A histidine on a β-strand gives this site its character: in the starting design, four side chains of a nanobody crowd around it. The target is the DRBM domain-containing protein from Agaricomycetes, and the sequence shown may be only one domain of it. Domains of this family are best known for binding double-stranded RNA.

Target sequence: MDFDARIGTYTFKPWSPLWGYLPQINEWGRGQVQWHVARVGGPDHVPQFQAVPIWYGQPLVQYTCWGYTKKAAKESAARAMALSGHC

Starting nanobody sequence: QVQLQESGGGLVQTGGSLRLSCKASGRPPEIEIAAWSRQAPGKQREFVASIFTGTGFTYYSGSVKGRFTVSRDNAKETVYLQMNDLKPEDSAVYYCAAFVDGRAGGEKRFIDYWGRGTQVTVSS

Folding the sequences together gives this model.
Amino acid sequence: MDFDARIGTYTFKPWSPLWGYLPQINEWGRGQVQWHVARVGGPDHVPQFQAVPIWYGQPLVQYTCWGYTKKAAKESAARAMALSGHC
Amino acid sequence: QVQLQESGGGLVQTGGSLRLSCKASGRPPEIEIAAWSRQAPGKQREFVASIFTGTGFTYYSGSVKGRFTVSRDNAKETVYLQMNDLKPEDSAVYYCAAFVDGRAGGEKRFIDYWGRGTQVTVSS
């Protein structure tokens, strides 16, 4: 089933510095969300990372996000998923 | 400017194999993600397989994992789907998609291109 075709029913807790959206998306997904994370640019001292959520094997390219750490990129992409209304 | 063309579809018996090809034409694109999807009559289009061209990592739907293999010919920008141990439920039109970095637009992340599809029919 296409992710964007879902009507989301999951209630996300507000973002916090300790727990963000990434652990909540991982919990919602029950092991079916993987993360493709790769360096895509920037000099070595200021690298840029790209994160793409993988849901039941499907890359959700519409939720791709970037950051200067792998964790920051994943957190941003997880936030985009959580706020989409489709979880 | 990117044109995708699938080929290799056809009729095959249960347990058989087919190899689909997806060739991009036009200007050389910086394709970051290539994917296969399929649609059977009266059903929603469903994801089959993907490959990230920069890392080479591949991802599969649960229904095809272990039977299908996606790969890429880095010389020609051709993406393949090797389909083994085919079952009647694999019968569908198979679509290739390519996702290209849309950075020129500022806020766009990817531009998606889709082929016209190739029919795969698996007889019992």
């Amino acid at each position: 089933m296409d992710f964007d075709a879902r009507i989301g029913t999951y209630t996300f807790k507000p973002w916090s510095p300790l727990w963000g959206y990434l652990p909540q998306i991982n919990e919602w997904g029950r092991g079916q969300v993987q993360w493709h994370v790769a360096r895509v640019g920037g000099p070595d001292h200021v690298p840029q990372f790209q994160a793409v959520p993988i849901w039941y094997g499907q890359p959700l390219v519409q939720y791709t996000c970037w950051g200067y750490t792998k964790k920051a990129a994943k957190e941003s992409a997880a936030r985009a998923m959580a706020l989409s209304g489709h979880c | 400017q990117v044109q995708l063309q699938e080929s290799g579809g056809g009729l095959v018996q249960t347990g058989g194999s087919l190899r689909l090809s997806c060739k991009a034409s036009g200007r050389p694109p910086e394709i970051e993600i290539a994917a296969w999807s399929r649609q059977a009559p009266g059903k929603q289009r469903e994801f089959v397989a993907s490959i990230f061209t920069g890392t080479g990592f591949t991802y599969y739907s649960g229904s095809v994992k272990g039977r299908f293999t996606v790969s890429r010919d880095n010389a020609k920008e051709t993406v393949y789907l090797q389909m083994n141990d085919l079952k009647p439920e694999d019968s569908a039109v198979y679509y290739c998609a390519a996702f290209v970095d849309g950075r020129a637009g500022g806020e766009k992340r990817f531009i998606d291109y889709w082929g016209r599809g190739t029919q795969v029919t698996v007889s019992s």

Structures and outcomes alike are computed by a prediction model, and real binding may differ. Residues are numbered sequentially along each chain, not by an antibody scheme.

The histidine is the target's H36. The binder's F52, T55, F57 and Y59, all in CDR2, pack against it, and Y59 also forms an H-bond to it. F52 reaches further, to the target's V52, I54 and P59. Beside this patch, the binder's framework residue F47 and CDR2 residue S50 meet the target's P59, while I33 from CDR1 and F99 and F110 from CDR3 rest on V61. At the edge, the binder's R109 packs on the target's W66. From here, each design is compared with the parent sequence, meaning the best design so far.

### Position 32 in CDR1

What happens with E32W, which trades a negatively charged side chain for a large aromatic one?

The substitution is predicted to improve binding, so W32 enters the parent sequence. E32 forms an H-bond to the target's Q50. W32 also H-bonds to Q50, and it packs against Q50, V61 and T64 as well. The larger side chain probably helps by covering more of the target's surface.

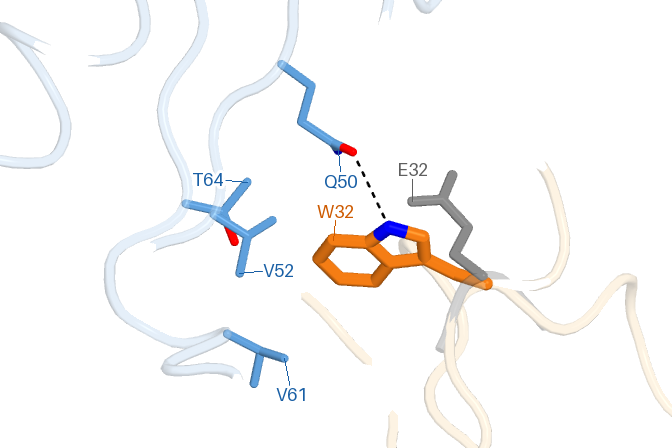
E32W near target residues Q50, V52, V61 and T64, with the old side chain in gray, the new one in orange and the target in blue. These views use one predicted model apiece and draw its polar contacts as dashes; some don't hold up in repeat predictions, and the text doesn't count them.

### Position 52 in CDR2

F52Y adds a single hydroxyl to an aromatic ring. How much can that matter?

Predicted binding is severely reduced, and the parent sequence keeps F52. That phenylalanine packs on the target's H36, V52, I54 and P59. With Y52 the model finds no placement it trusts, so there are no new contacts to compare. The added polar group may be poorly suited to a largely nonpolar pocket.

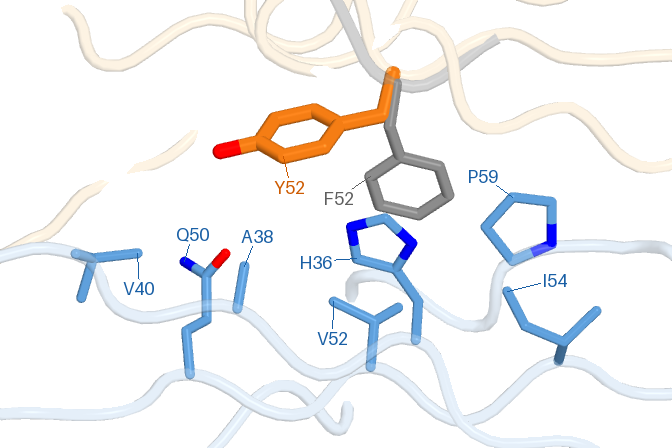
F52Y, laid onto the earlier design's pose, near target residues including H36, V52, I54 and P59.

### Position 108 in CDR3

K108R keeps the positive charge but changes the group that carries it. Does the nanobody gain from this?

Predicted binding is essentially unchanged, and K108 stays in the parent sequence. The lysine has no lasting contact with the target, whereas R108 forms an H-bond to the backbone of Q62 and packs on Q62, T64 and W66. The contacts alone do not explain why these additions bring no predicted benefit.

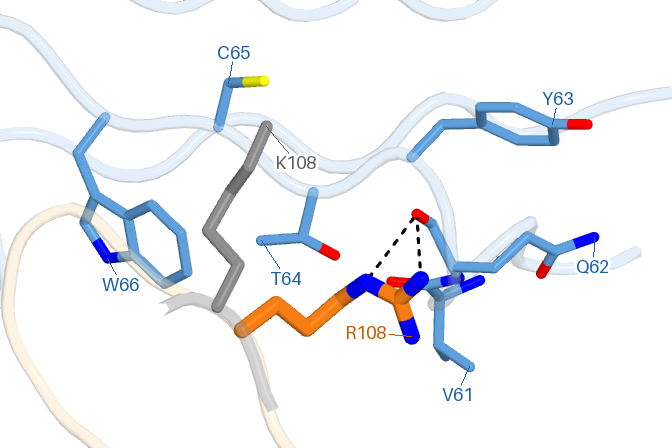
K108R near target residues V61 to W66.

### Positions 32, 50 and 59

Can the binder absorb W32N+S50N+Y59I, which alters one CDR1 residue and two in CDR2?

The combination is predicted to be severely damaging and is not kept. In the parent sequence, W32 bonds to and packs on the target's Q50 and also touches V61 and T64; S50 packs on P59; Y59 packs on H36, I54 and G57. None of these contacts can be traced in the new design, whose modelled position is unreliable. Losing two aromatic side chains at once is a plausible cause, but the three effects cannot be separated.

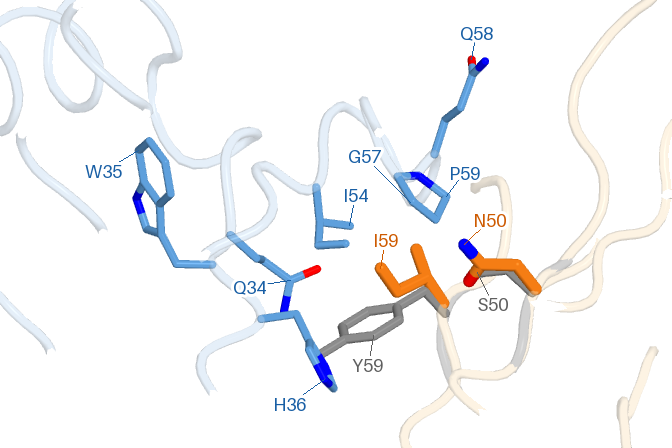
S50N and Y59I, laid onto the earlier design's pose, near target residues including H36, I54, G57 and P59.

### Positions 52, 99 and 108

F52L+F99Y+K108R makes one CDR2 residue aliphatic, adds a hydroxyl to a CDR3 ring and swaps one positive charge for another. Where does that leave binding?

Predicted affinity decreases greatly, and the parent sequence is retained. There, F52 fills the patch formed by the target's H36, V52, I54 and P59, F99 packs on V61, and K108 makes no stable contact. The model cannot place the new design with confidence. K108R is harmless by itself, so suspicion falls on the other two substitutions, without settling which matters.

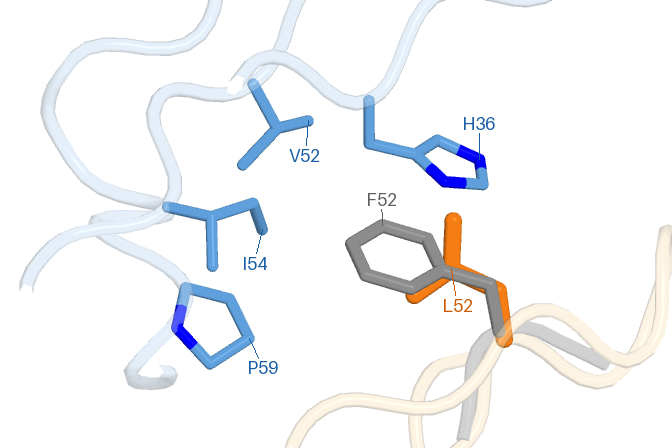
F52L, laid onto the earlier design's pose, near target residues H36, V52, I54 and P59.

### Position 109 in CDR3

What does R109K do, given that both side chains are long and positively charged?

The substitution is predicted to be harmless, with no gain to justify keeping it. R109 touches the target in the starting design, but in the current parent sequence it has no steady contact, and neither does K109. A residue away from the interface has little to lose when its charge is preserved.

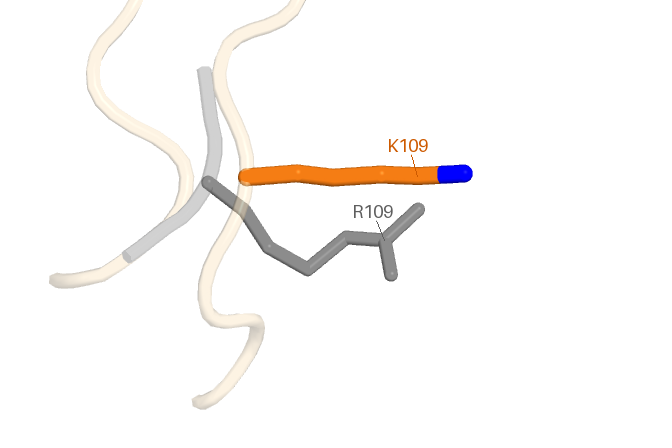
R109K, with no target residue close enough to be drawn.

### Positions 55, 59, 99 and 110

T55S+Y59R+F99G+F110Y touches CDR2 and CDR3 together. Can the interface take all four?

Predicted binding is drastically reduced, and none of the four is adopted. In the parent sequence, T55 bonds to and packs on the target's H36, Y59 packs on H36, I54 and G57, F99 on V61, and F110 on V61 and Q62. The model gives no dependable arrangement for the replacements. Removing aromatic surface at positions 59 and 99 may contribute, but the group cannot assign blame.

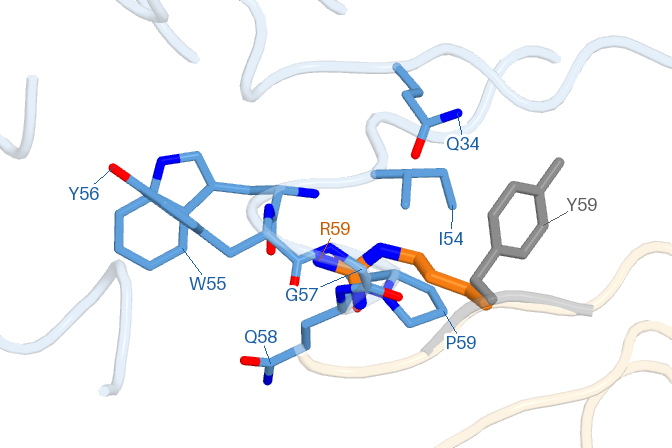
Y59R, laid onto the earlier design's pose, near target residues including I54, G57, Q58 and P59.

### Position 52 with an amide

How does F52Q fare, with a polar, non-aromatic side chain in the middle of CDR2?

It is predicted to be highly damaging, so F52 remains. The phenylalanine's packing on the target's H36, V52, I54 and P59 has no reliable counterpart in the new model. An amide is polar and lacks an aromatic ring, which probably makes it a poor substitute beside these mostly nonpolar neighbors.

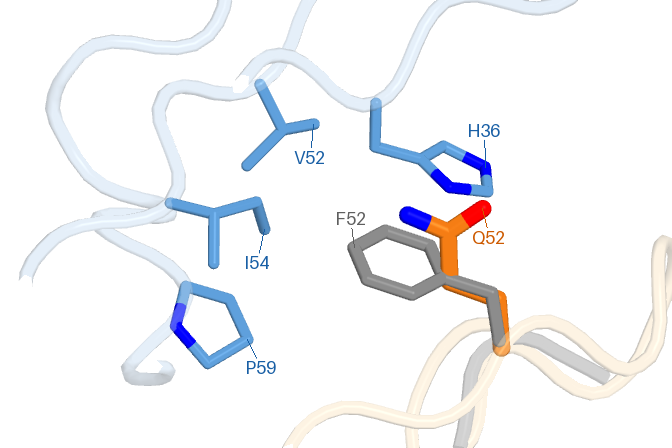
F52Q, laid onto the earlier design's pose, near target residues H36, V52, I54 and P59.

### Position 50 in CDR2

S50H replaces a small polar side chain with a bulkier ring. Is there room for it?

Predicted affinity falls steeply, and S50 stays. The serine packs on the target's P59; with H50, the model no longer commits to a binding position. Size is the likeliest difficulty, since a histidine needs considerably more space than a serine.

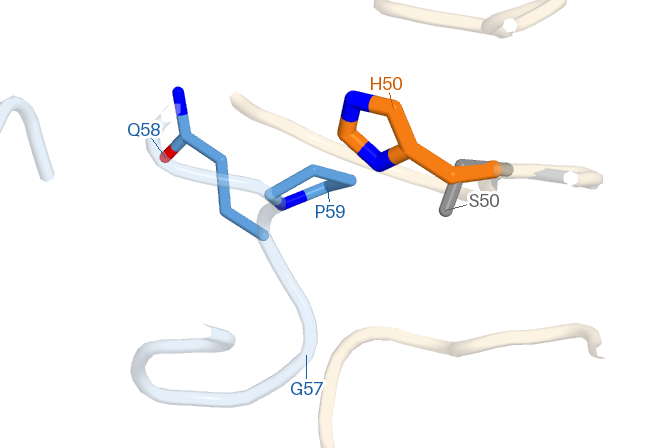
S50H, laid onto the earlier design's pose, near target residues G57, Q58 and P59.

### Positions 32, 108 and 110

W32A+K108R+F110L shrinks two aromatic side chains and keeps a positive charge. Does binding suffer or benefit?

The combination is predicted to be advantageous, and A32, R108 and L110 all join the parent sequence. A32 gives up W32's contacts with the target's Q50, V61 and T64. In return, R108 forms an H-bond to Q48 and packs on W66, while L110 packs on V61, T64 and W66. The whole binder shifts: its D101 now packs on W66 and its Y59 on P59, while F47 and Y59 leave G57 and S50 touches P59 only lightly. Smaller side chains may allow this new fit, though the credit cannot be divided among the three.

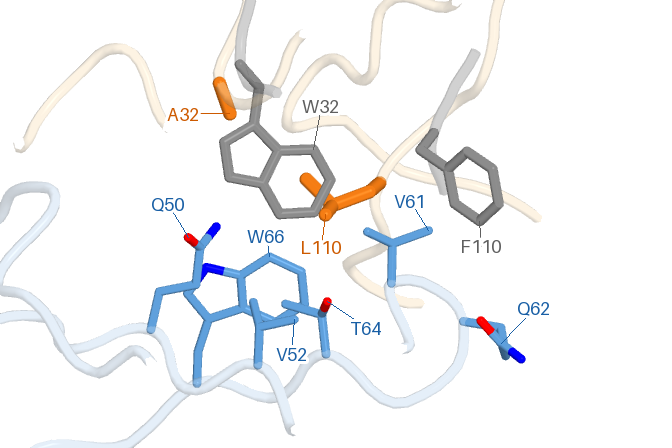
W32A and F110L near target residues including Q50, V61, T64 and W66.

### Positions 52, 59 and 101

What follows from F52Y+Y59T+D101S, with two changes in CDR2 and one in CDR3?

Predicted binding is strongly impaired, and the parent sequence stands. Its F52 packs on the target's H36, V52, I54 and P59, its Y59 on H36, I54 and P59, and its D101 on W66. The new design has no trustworthy placement. F52Y is very harmful alone in an earlier parent sequence, so it may be enough to explain the loss here.

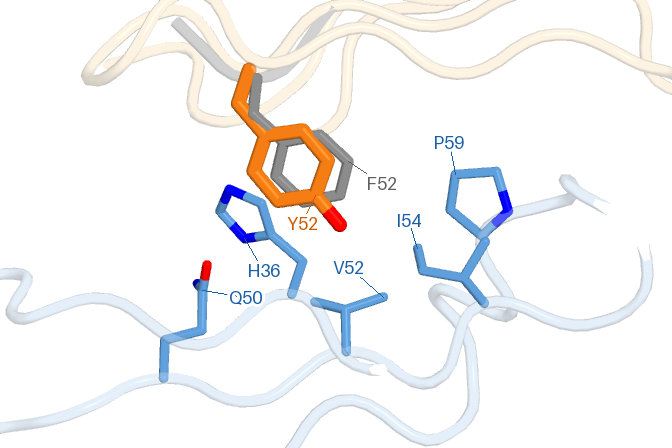
F52Y, laid onto the earlier design's pose, near target residues including H36, V52, I54 and P59.

### Positions 54, 99 and 101

G54E+F99H+D101R adds a negative charge in CDR2 and reverses one in CDR3. How is binding affected?

The trio is predicted to be severely harmful and goes no further. Contacts do form: E54 lightly meets the target's A38, R39 and V40, H99 still packs on V61, and R101 packs on V40 and H-bonds to Q50. However, D101's packing on W66 and L110's packing on V61 disappear. These modest losses do not fully account for so large a drop.

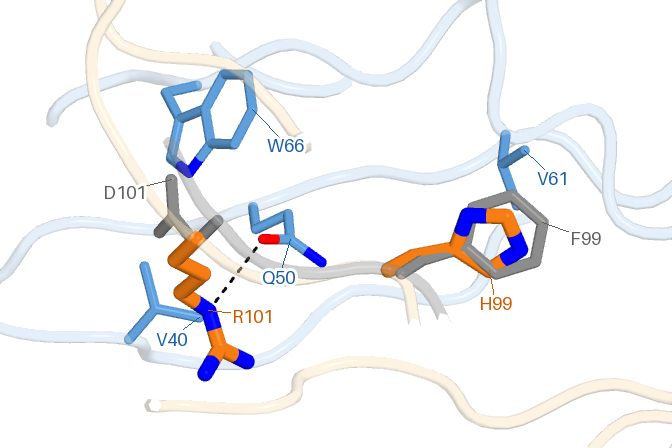
F99H and D101R near target residues V40, Q50, V61 and W66.

### Positions 59, 99 and 108

Y59N+F99W+R108L removes one aromatic ring, enlarges another and deletes a positive charge. Can the binder cope?

Predicted affinity decreases sharply, and the parent sequence is unchanged. Y59 packs on the target's H36, I54 and P59, F99 on V61, and R108 on W66 with an H-bond to Q48. No confident replacement for these contacts emerges. Leucine cannot supply arginine's charge or side-chain H-bond, but how much that contributes remains open.

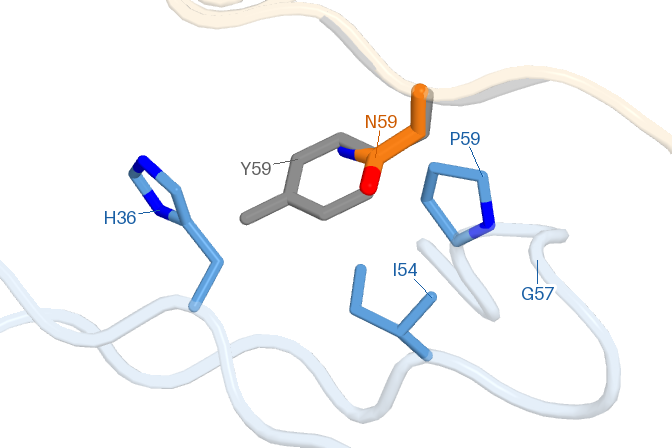
Y59N, laid onto the earlier design's pose, near target residues H36, I54, G57 and P59.

### Position 52 with an aliphatic side chain

Is F52L, made alone, acceptable as one nonpolar residue for another?

It is predicted to be very damaging, and F52 is retained. The phenylalanine's contacts with the target's H36, V52, I54 and P59 are intact in the parent sequence, but L52 leaves the model without a secure solution. Hydrophobicity alone seems insufficient; the aromatic ring itself probably matters.

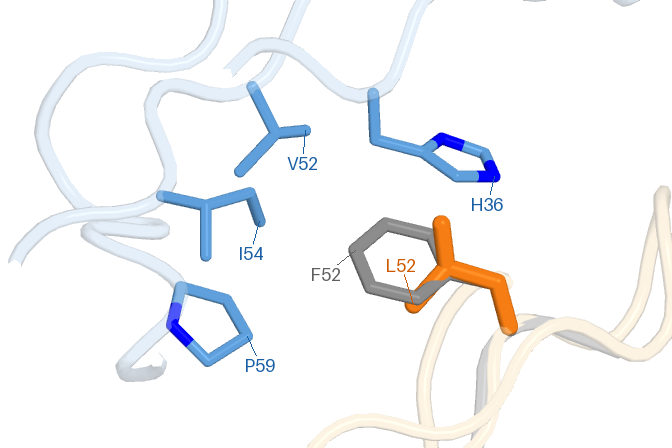
F52L, laid onto the earlier design's pose, near target residues H36, V52, I54 and P59.

### Positions 52, 57, 59 and 108

F52Q+F57L+Y59I+R108N strips three aromatic rings from CDR2 and a charge from CDR3. What remains of binding?

Predicted binding is greatly reduced, and all four are dropped. Q52 H-bonds to the target's Q50 but loses F52's packing. L57 still packs on H36, and I59 on H36, V52 and P59. N108 makes only a faint contact with R79, giving up Q48 and W66. The binder moves, and T55 loses its H-bond to H36. Lost aromatic surface is a reasonable explanation, shared among several changes.

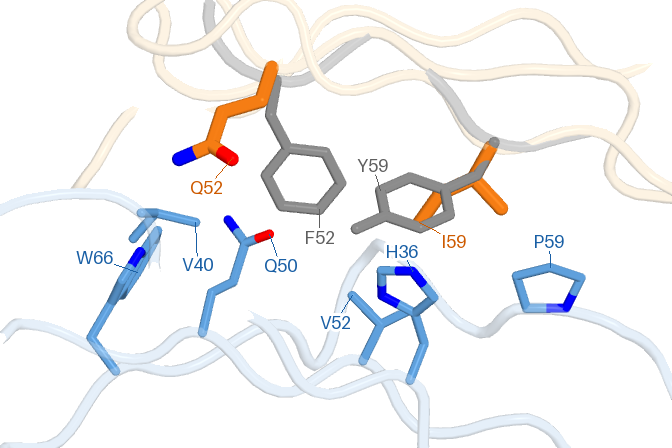
F52Q and Y59I, with the old binder laid onto the new pose, near target residues including H36, V52, P59 and W66.

### Positions 50, 55, 59 and 110

How does the interface respond to S50A+T55R+Y59F+L110F, which includes a new positive charge in CDR2?

The set is predicted to impair binding badly and is left behind. A50 packs on the target's V61, and F59 keeps H36 and P59 but not I54. R55 has no steady contact, so T55's H-bond to H36 is gone. F110 reaches only Q62, where L110 packs on V61, T64 and W66. The pose shifts, and F52 loses H36 and V52. Arginine's bulk and charge may disturb the patch, though no single change is isolated.

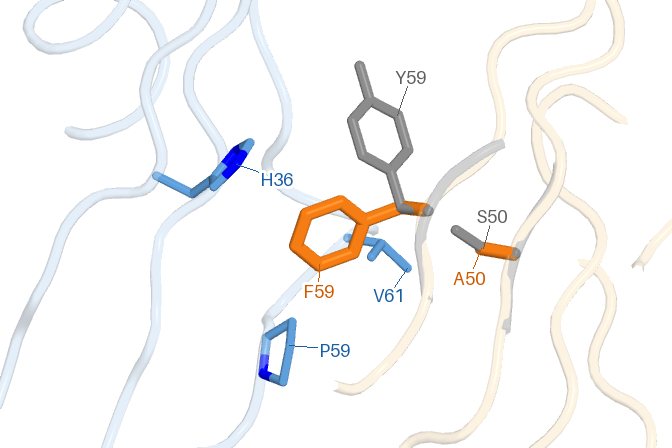
S50A and Y59F, with the old binder laid onto the new pose, near target residues H36, P59 and V61.

### Positions 28, 33, 34 and 53

P28T+I33L+A34M+T53V makes four modest changes across CDR1 and CDR2. Do they add up to anything?

Predicted binding is improved, and all four enter the parent sequence. Only position 33 meets the target: I33 brushes V61, whereas L33 packs on both P59 and V61. T28, M34 and V53 have no steady contact, like the residues they replace, and Y59 loses its packing on P59. Leucine's better nonpolar contact may help, but the other three could contribute indirectly.

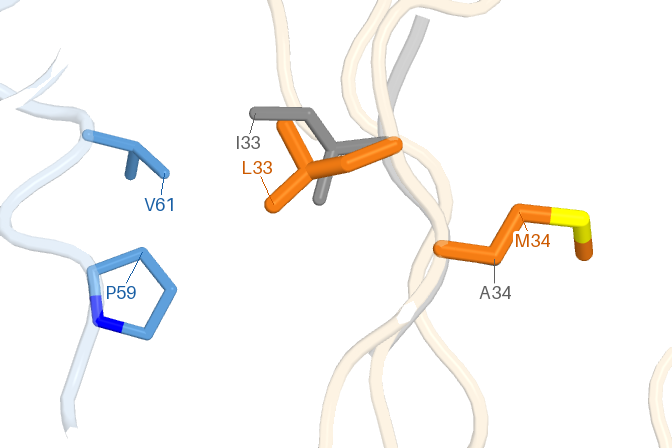
I33L and A34M near target residues P59 and V61.

### Positions 55, 99 and 108

T55D+F99Y+R108P introduces a negative charge, adds a hydroxyl and removes a positive charge. What is the net effect?

Predicted affinity is about the same, so the parent sequence stays as it is. D55 keeps the H-bond to the target's H36 and the packing there, and Y99 still packs on V61. P108 barely reaches W66, but the binder's R103 now H-bonds to Q48 and packs on W66. One arginine appears to stand in for the other.

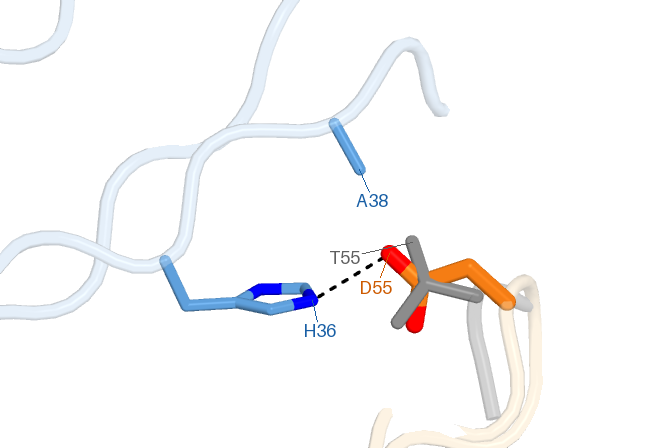
T55D near target residues H36 and A38.

The best design overall is therefore the one completed by P28T+I33L+A34M+T53V, built on A32, R108 and L110. Its predicted binding is far better than that of the starting design.

Final nanobody sequence: QVQLQESGGGLVQTGGSLRLSCKASGRTPEIALMAWSRQAPGKQREFVASIFVGTGFTYYSGSVKGRFTVSRDNAKETVYLQMNDLKPEDSAVYYCAAFVDGRAGGERRLIDYWGRGTQVTVSS

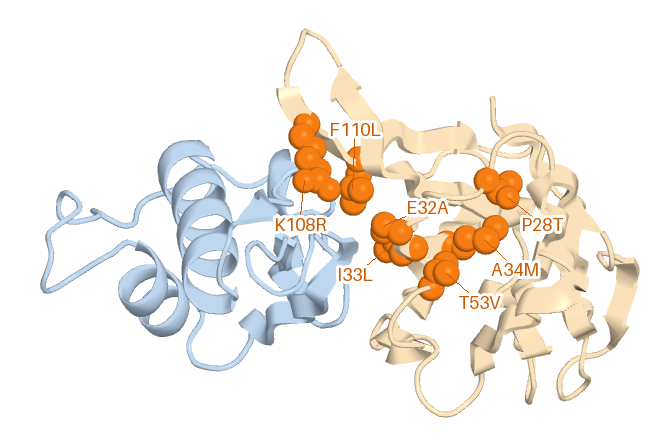
The whole final complex, with the target in pale blue, the binder in pale orange and the side chains that differ from the start as orange spheres.

### What this target wants from a binder

The predictions favor an aromatic, nonpolar anchor at binder position 52, against the target's H36, V52, I54 and P59. Tyrosine, leucine and glutamine each fail there alone. Position 50, beside P59, favors a small serine: histidine fails alone, while asparagine and alanine appear only in losing groups.

Around H36, keep Y59 and F57, whose replacements occur only in losing groups and so remain unproven as causes. Position 55 suits a short side chain that can H-bond to H36; threonine does this, and aspartate is tolerated in a group. Arginine there is best avoided, with the same caution about grouped changes.

Near V61, leucine at 33 and 110 belongs to improving groups, and an aromatic at 99 is a sensible default, with tyrosine tolerated in company. At the edge, an arginine serves Q48 and W66, from position 108 or apparently from 103. Position 32 needs no large side chain once the binder has shifted. Above all, avoid trading the CDR2 aromatics for polar or merely greasy substitutes.